# Side-chain edits in a minibinder against NedR

The starting design was an 89-residue helical minibinder set against a largely helical surface of NedR, a putative transcriptional regulatory protein from an unclassified Arthrobacter.

Target sequence: MDVRQALESGLIGSSMDVMTAEQLALIEEAVKRMEELAASGENFVAADAEFHRRLFEPLNNELLINLMGVFWKVYRKIHVEIGSDNEDLVATAAMHRSIYTAVATGDKLAAAELLNRHFDGIRRRISEAVAV

Starting binder sequence: SNSSARKRAIAEIVLRALIEFMKQIIAMQKEIEELAKDPKKQKLAAAAKELLSEEFLNDVRSVTRQAIGQTDGNGAEAKEARRLLRRLR

From the binder's first helix, Ile10, Val14, Leu18 and Phe21 covered a hydrophobic strip of the target that included Leu59, Leu63, Leu64, Leu67, Phe71 and Val3. Its second helix reached target Lys77. Its third ran along the target from Leu63 to Val74, with a salt bridge between binder Asp59 and target Lys73. All structures and binding effects described here were computed, and would need to be confirmed by experiment.

## 1. Q24L

With Q24L, the binder's predicted hold on the target loosened sharply. Gln24, in the first helix, had only grazed target Val3, and leucine made no lasting contact. So small a change in contacts did not explain the loss, although the polar amide may have mattered. Glutamine was retained.

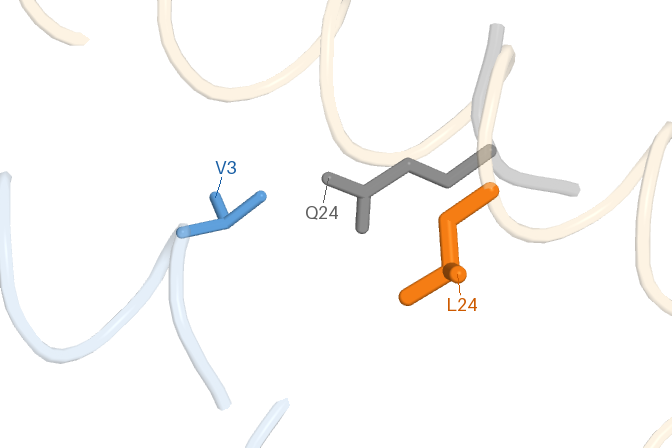
Q24L is shown near target Val3, with the old side chain in gray, the new one in orange and target residues in blue. Here and below, any dashes link polar atoms that lie close in one sampled model; a bond that most other predictions lack is treated as absent in the text.

## 2. E55D

The E55D variant's predicted affinity probably stayed level with that of the working design. Glu55, in the third helix, had brushed target Lys73, whereas the shorter aspartate kept the charge but had no persistent contact. The encounter seemed to contribute little, and Glu55 stayed.

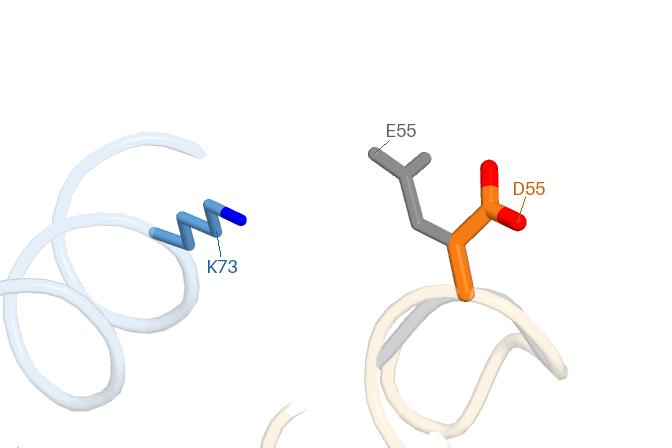
E55D is shown near target Lys73.

## 3. F56W

When F56W was made, modelled recognition of the target improved. Phe56, in the third helix, had rested on target Val70 and Val74. Tryptophan kept these contacts, extended to Lys73 and hydrogen-bonded to the Val70 backbone, while binder Ile13 gained contact with target Leu11. The indole plausibly suited the site by combining a broader nonpolar face with an NH donor. The edit entered the working design.

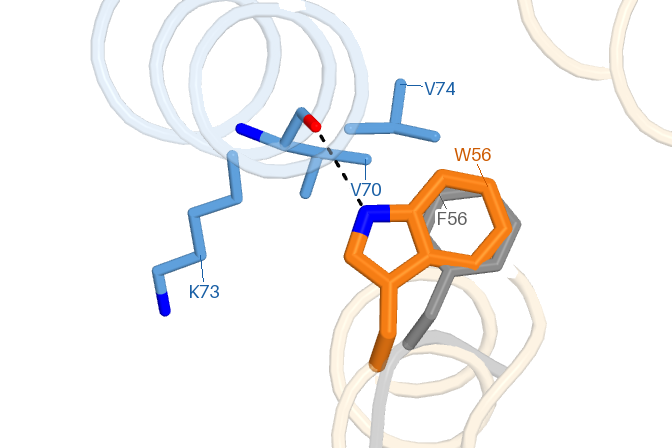
F56W is shown with target Val70, Lys73 and Val74.

## 4. A11Q

With A11Q, the computed hold tightened. Ala11, in the first helix, had scarcely reached target Leu63, but glutamine lay against it. Binder Ile10 also gained target Leu64, although the contacts of binder Ile13 with target Leu11 and binder Gln70 with target Leu63 lapsed. Glutamine may have helped by covering the leucine with its methylene groups while keeping a polar tip. It was carried forward.

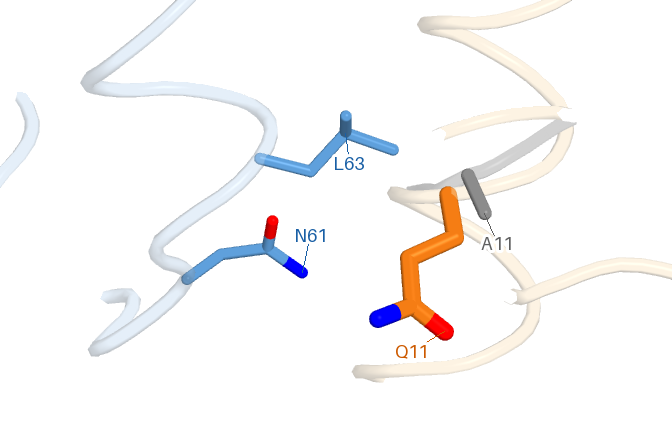
A11Q is shown with target Asn61 and Leu63.

## 5. V60I

The V60I variant's expected affinity sank below that of the working design. Val60, in the third helix, had lightly touched target Val70, and isoleucine settled against it. The fuller contact did not account for the decline, though the extra carbon may have crowded a site already occupied by binder Trp56. Valine was kept.

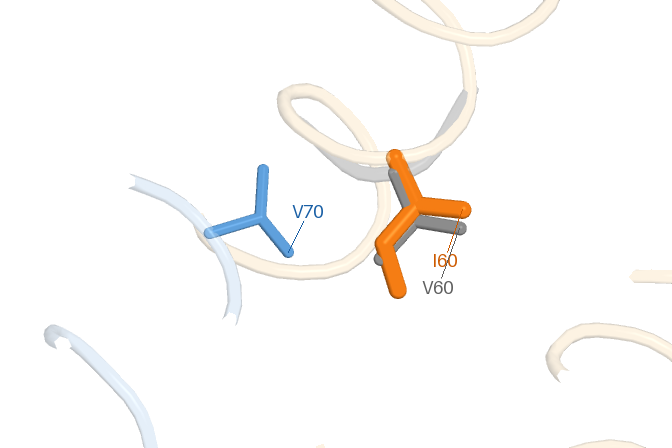
V60I is shown with target Val70.

## 6. S53E

Once S53E was made, predicted recognition deteriorated. Ser53, in the loop before the third helix, had been at the edge of target Lys77. Glutamate lay against that lysine without forming a salt bridge. Binder Leu51 gained contact with target Glu81, binder Glu55 formed a salt bridge to target Lys73, and binder Asp59 pressed closer to the same lysine. However, binder Trp56 lost both its hydrogen bond and its packing with target Val70, which probably outweighed the gains. Serine remained.

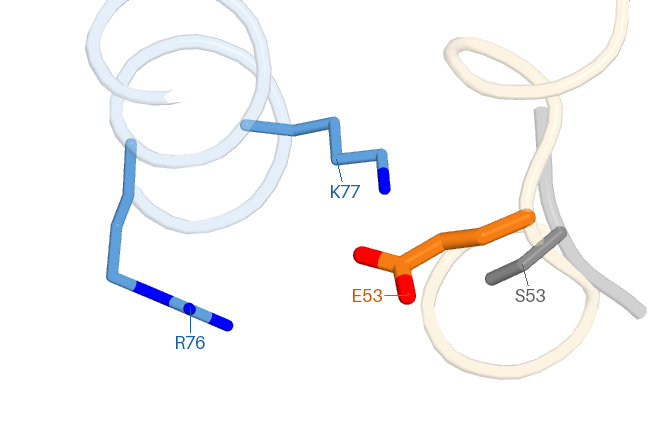
S53E is shown with target Arg76 and Lys77.

## 7. L44K

With L44K, the modelled hold tightened. Leu44, in the second helix, had made no sustained contact. Lysine hydrogen-bonded to the backbone of Val130, near the target's C-terminus. Its long, amine-tipped side chain could presumably reach a carbonyl, a partner for which leucine's side chain had no donor. The edit joined the working design.

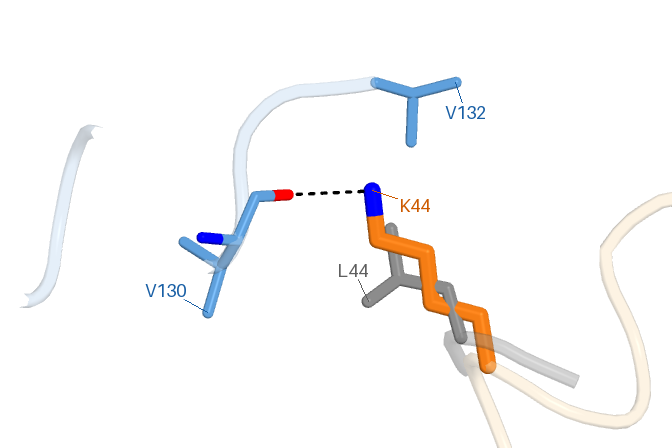
L44K is shown with target Val130 and Val132.

## 8. F21Y

The F21Y variant's computed affinity rose above that of the working design. Like the phenylalanine it replaced in the first helix, tyrosine sat against target Val3 and Phe71, and neighbouring binder Glu20 now met Val3 too. The hydroxyl had no identified hydrogen-bond partner, so the gain may have reflected a subtle shift in how the ring was seated. Tyr21 was adopted.

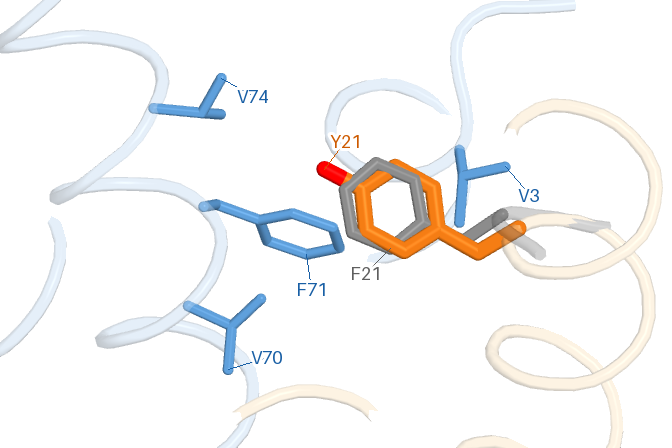
F21Y is shown with target Val3, Val70, Phe71 and Val74.

## 9. S53Y

After S53Y, recognition was predicted to continue essentially unaltered. In the current working design, binder Ser53 hydrogen-bonded to target Lys77. Tyrosine replaced that bond with packing, and the backbone hydrogen bond from binder Glu50 to the same lysine disappeared. Ring contact apparently offset the lost polar interactions, so bulk alone was unlikely to explain the earlier glutamate result. Serine was kept.

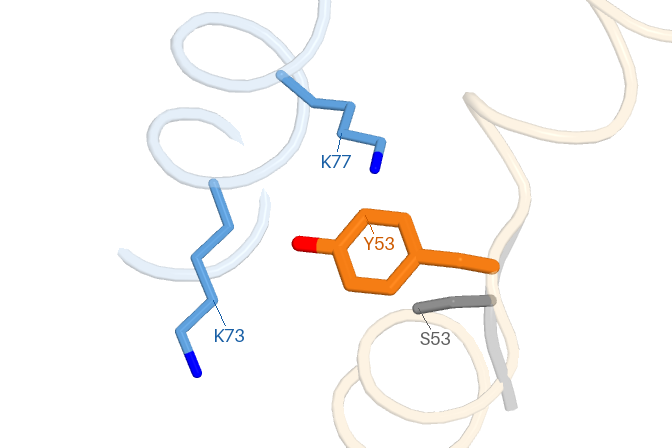
S53Y is shown with target Lys73 and Lys77.

## 10. A67G

With A67G, the expected hold was about the same. Ala67, in the third helix, had leaned on target Leu63, which glycine hardly reached, and binder Ile10 lost target Leu64. The methyl group appeared dispensable, perhaps because other binder residues still covered Leu63. The edit was not adopted.

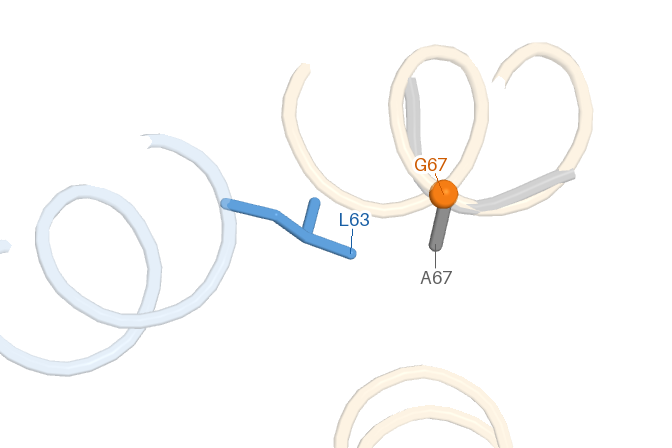
A67G is shown with target Leu63.

## 11. Q11M

The Q11M variant's predicted affinity fell below that of the working design. Methionine met target Leu63 as glutamine had, and binder Ile13 regained target Leu11. However, binder Ile10 lost target Leu64, binder Val14 lost target Leu67, and binder Gln66 lost its hydrogen bond to target Asn66. Reaching Leu63 therefore seemed insufficient, and the amide may have better preserved the surrounding fit. Gln11 stayed.

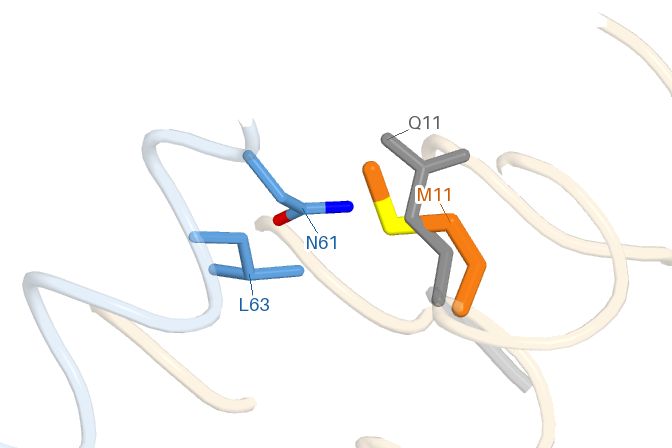
Q11M is shown with target Asn61 and Leu63.

## 12. E20Q

When E20Q was made, computed recognition changed little. Glu20, in the first helix, had rested against target Val3, which glutamine only skimmed. Neither the charge nor this contact appeared essential, and the working design kept glutamate.

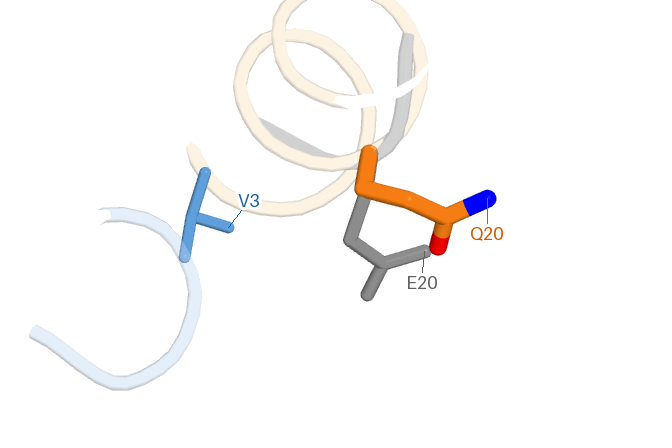
E20Q is shown with target Val3.

## 13. Y21V

With Y21V, the predicted hold loosened greatly. Valine still touched target Val3 and Phe71, so the binder's partners were unchanged. A short, branched side chain probably could not fill the space that either aromatic ring had occupied, and valine is also less suited to a helix. Tyr21 was retained.

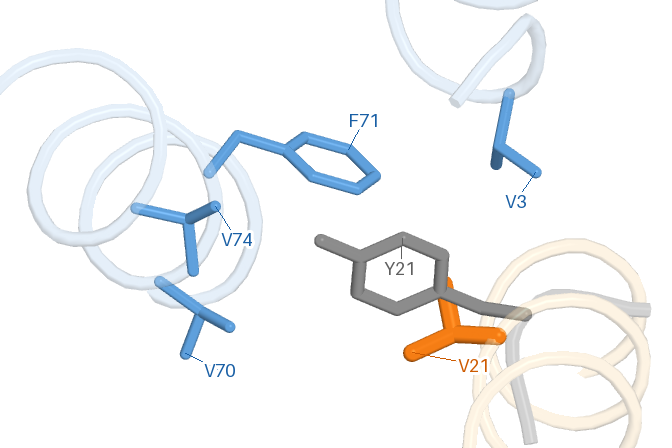
Y21V is shown with target Val3, Val70, Phe71 and Val74.

## 14. E20Y

The E20Y variant's modelled affinity dropped below that of the working design. Tyrosine lay against target Val3 just as glutamate had, leaving the decline unexplained by contacts. Since glutamine had been tolerated, ring bulk was a likelier cause than loss of charge. Glu20 remained.

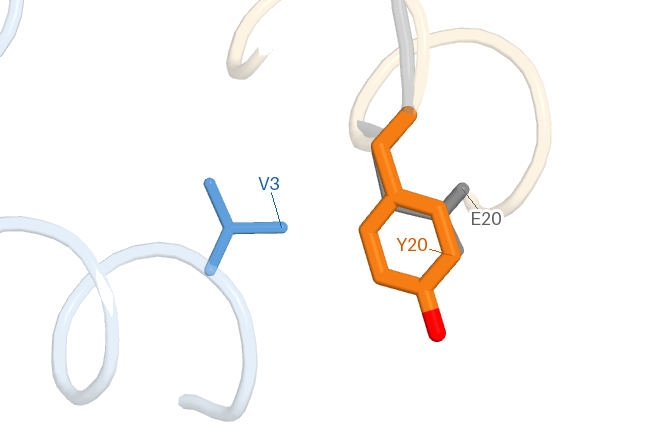
E20Y is shown with target Val3.

## 15. L18F

Once L18F was made, predicted recognition deteriorated severely. Both leucine and phenylalanine met target Leu67 from the first helix, but with the ring present, binder Val63 lost Leu67 and binder Ile10 lost target Leu64. Binder Gln66 gained a hydrogen bond to target Glu62, and binder Gln70 regained target Leu63. The rigid ring probably wedged into a space fitted to leucine and displaced its neighbours. Leu18 was kept.

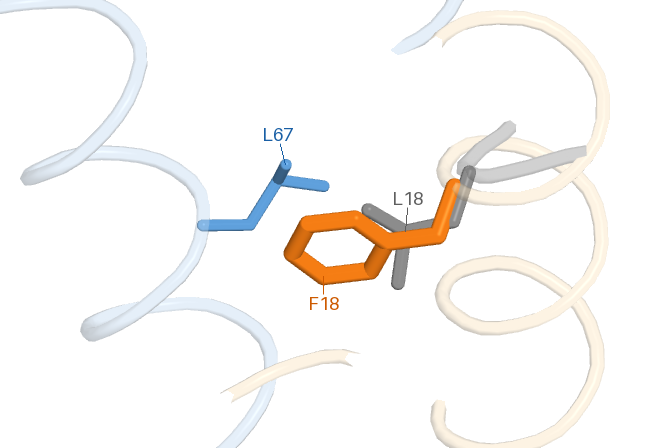
L18F is shown with target Leu67.

## 16. I13L

With I13L, the computed hold was essentially unchanged. Ile13, in the first helix, had only glanced off target Leu7 and Leu11. Leucine nestled against both, and binder Ala17 also reached Leu7. These added contacts brought no evident benefit, and the edit was not carried forward.

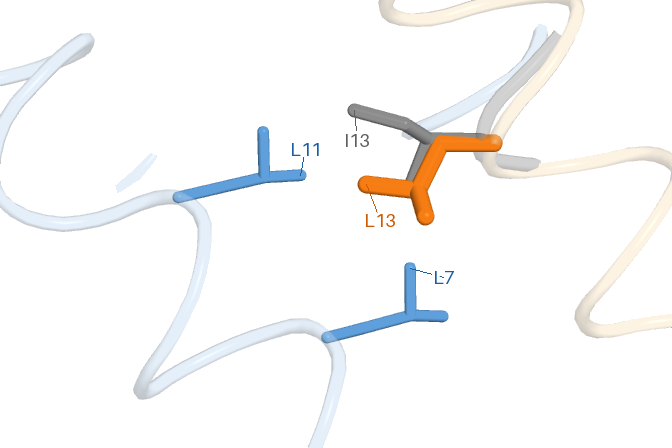
I13L is shown with target Leu7 and Leu11.

## The final design and what the target favored

The best design combined A11Q+F21Y+L44K+F56W. It was predicted to bind far better than the starting design, and its interface was modelled with confidence.

Final binder sequence: SNSSARKRAIQEIVLRALIEYMKQIIAMQKEIEELAKDPKKQKKAAAAKELLSEEWLNDVRSVTRQAIGQTDGNGAEAKEARRLLRRLR

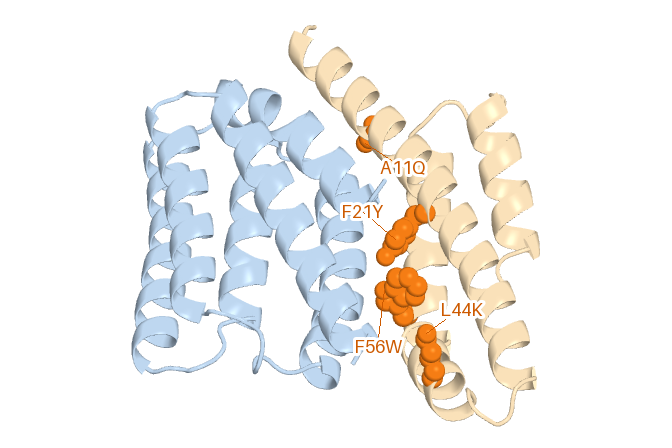
The final complex is shown with the target in pale blue, the binder in pale orange and the side chains that differ from the start as orange spheres.

The predictions favored a closely fitted hydrophobic centre, with binder Ile10, Val14, Leu18 and Val63 over the target's leucine patch, flanked by two aromatic residues. Binder position 21 needed a ring against target Val3 and Phe71, preferably tyrosine. Position 56 did better with tryptophan, which covered target Val70 and Val74 and bonded to the backbone.

Around this centre, the predictions favored polar binder residues. These included Gln11 over target Leu63 and Gln24, which in the final model hydrogen-bonded to the backbone of target Met1. Lysine was preferred at binder position 44, although its bond to target Val130 was not evident in that model. Target Lys73 was met by binder Asp59, and target Lys77 by binder Ser53 and the Glu50 backbone.

The predictions weighed most heavily against phenylalanine at binder position 18, valine at 21 and leucine at 24. They also disfavored methionine at 11, tyrosine at 20, glutamate at 53 and isoleucine at 60. Extra contact was no guarantee of better predicted binding, particularly when it came at the expense of the existing fit around target Leu67 or Val70.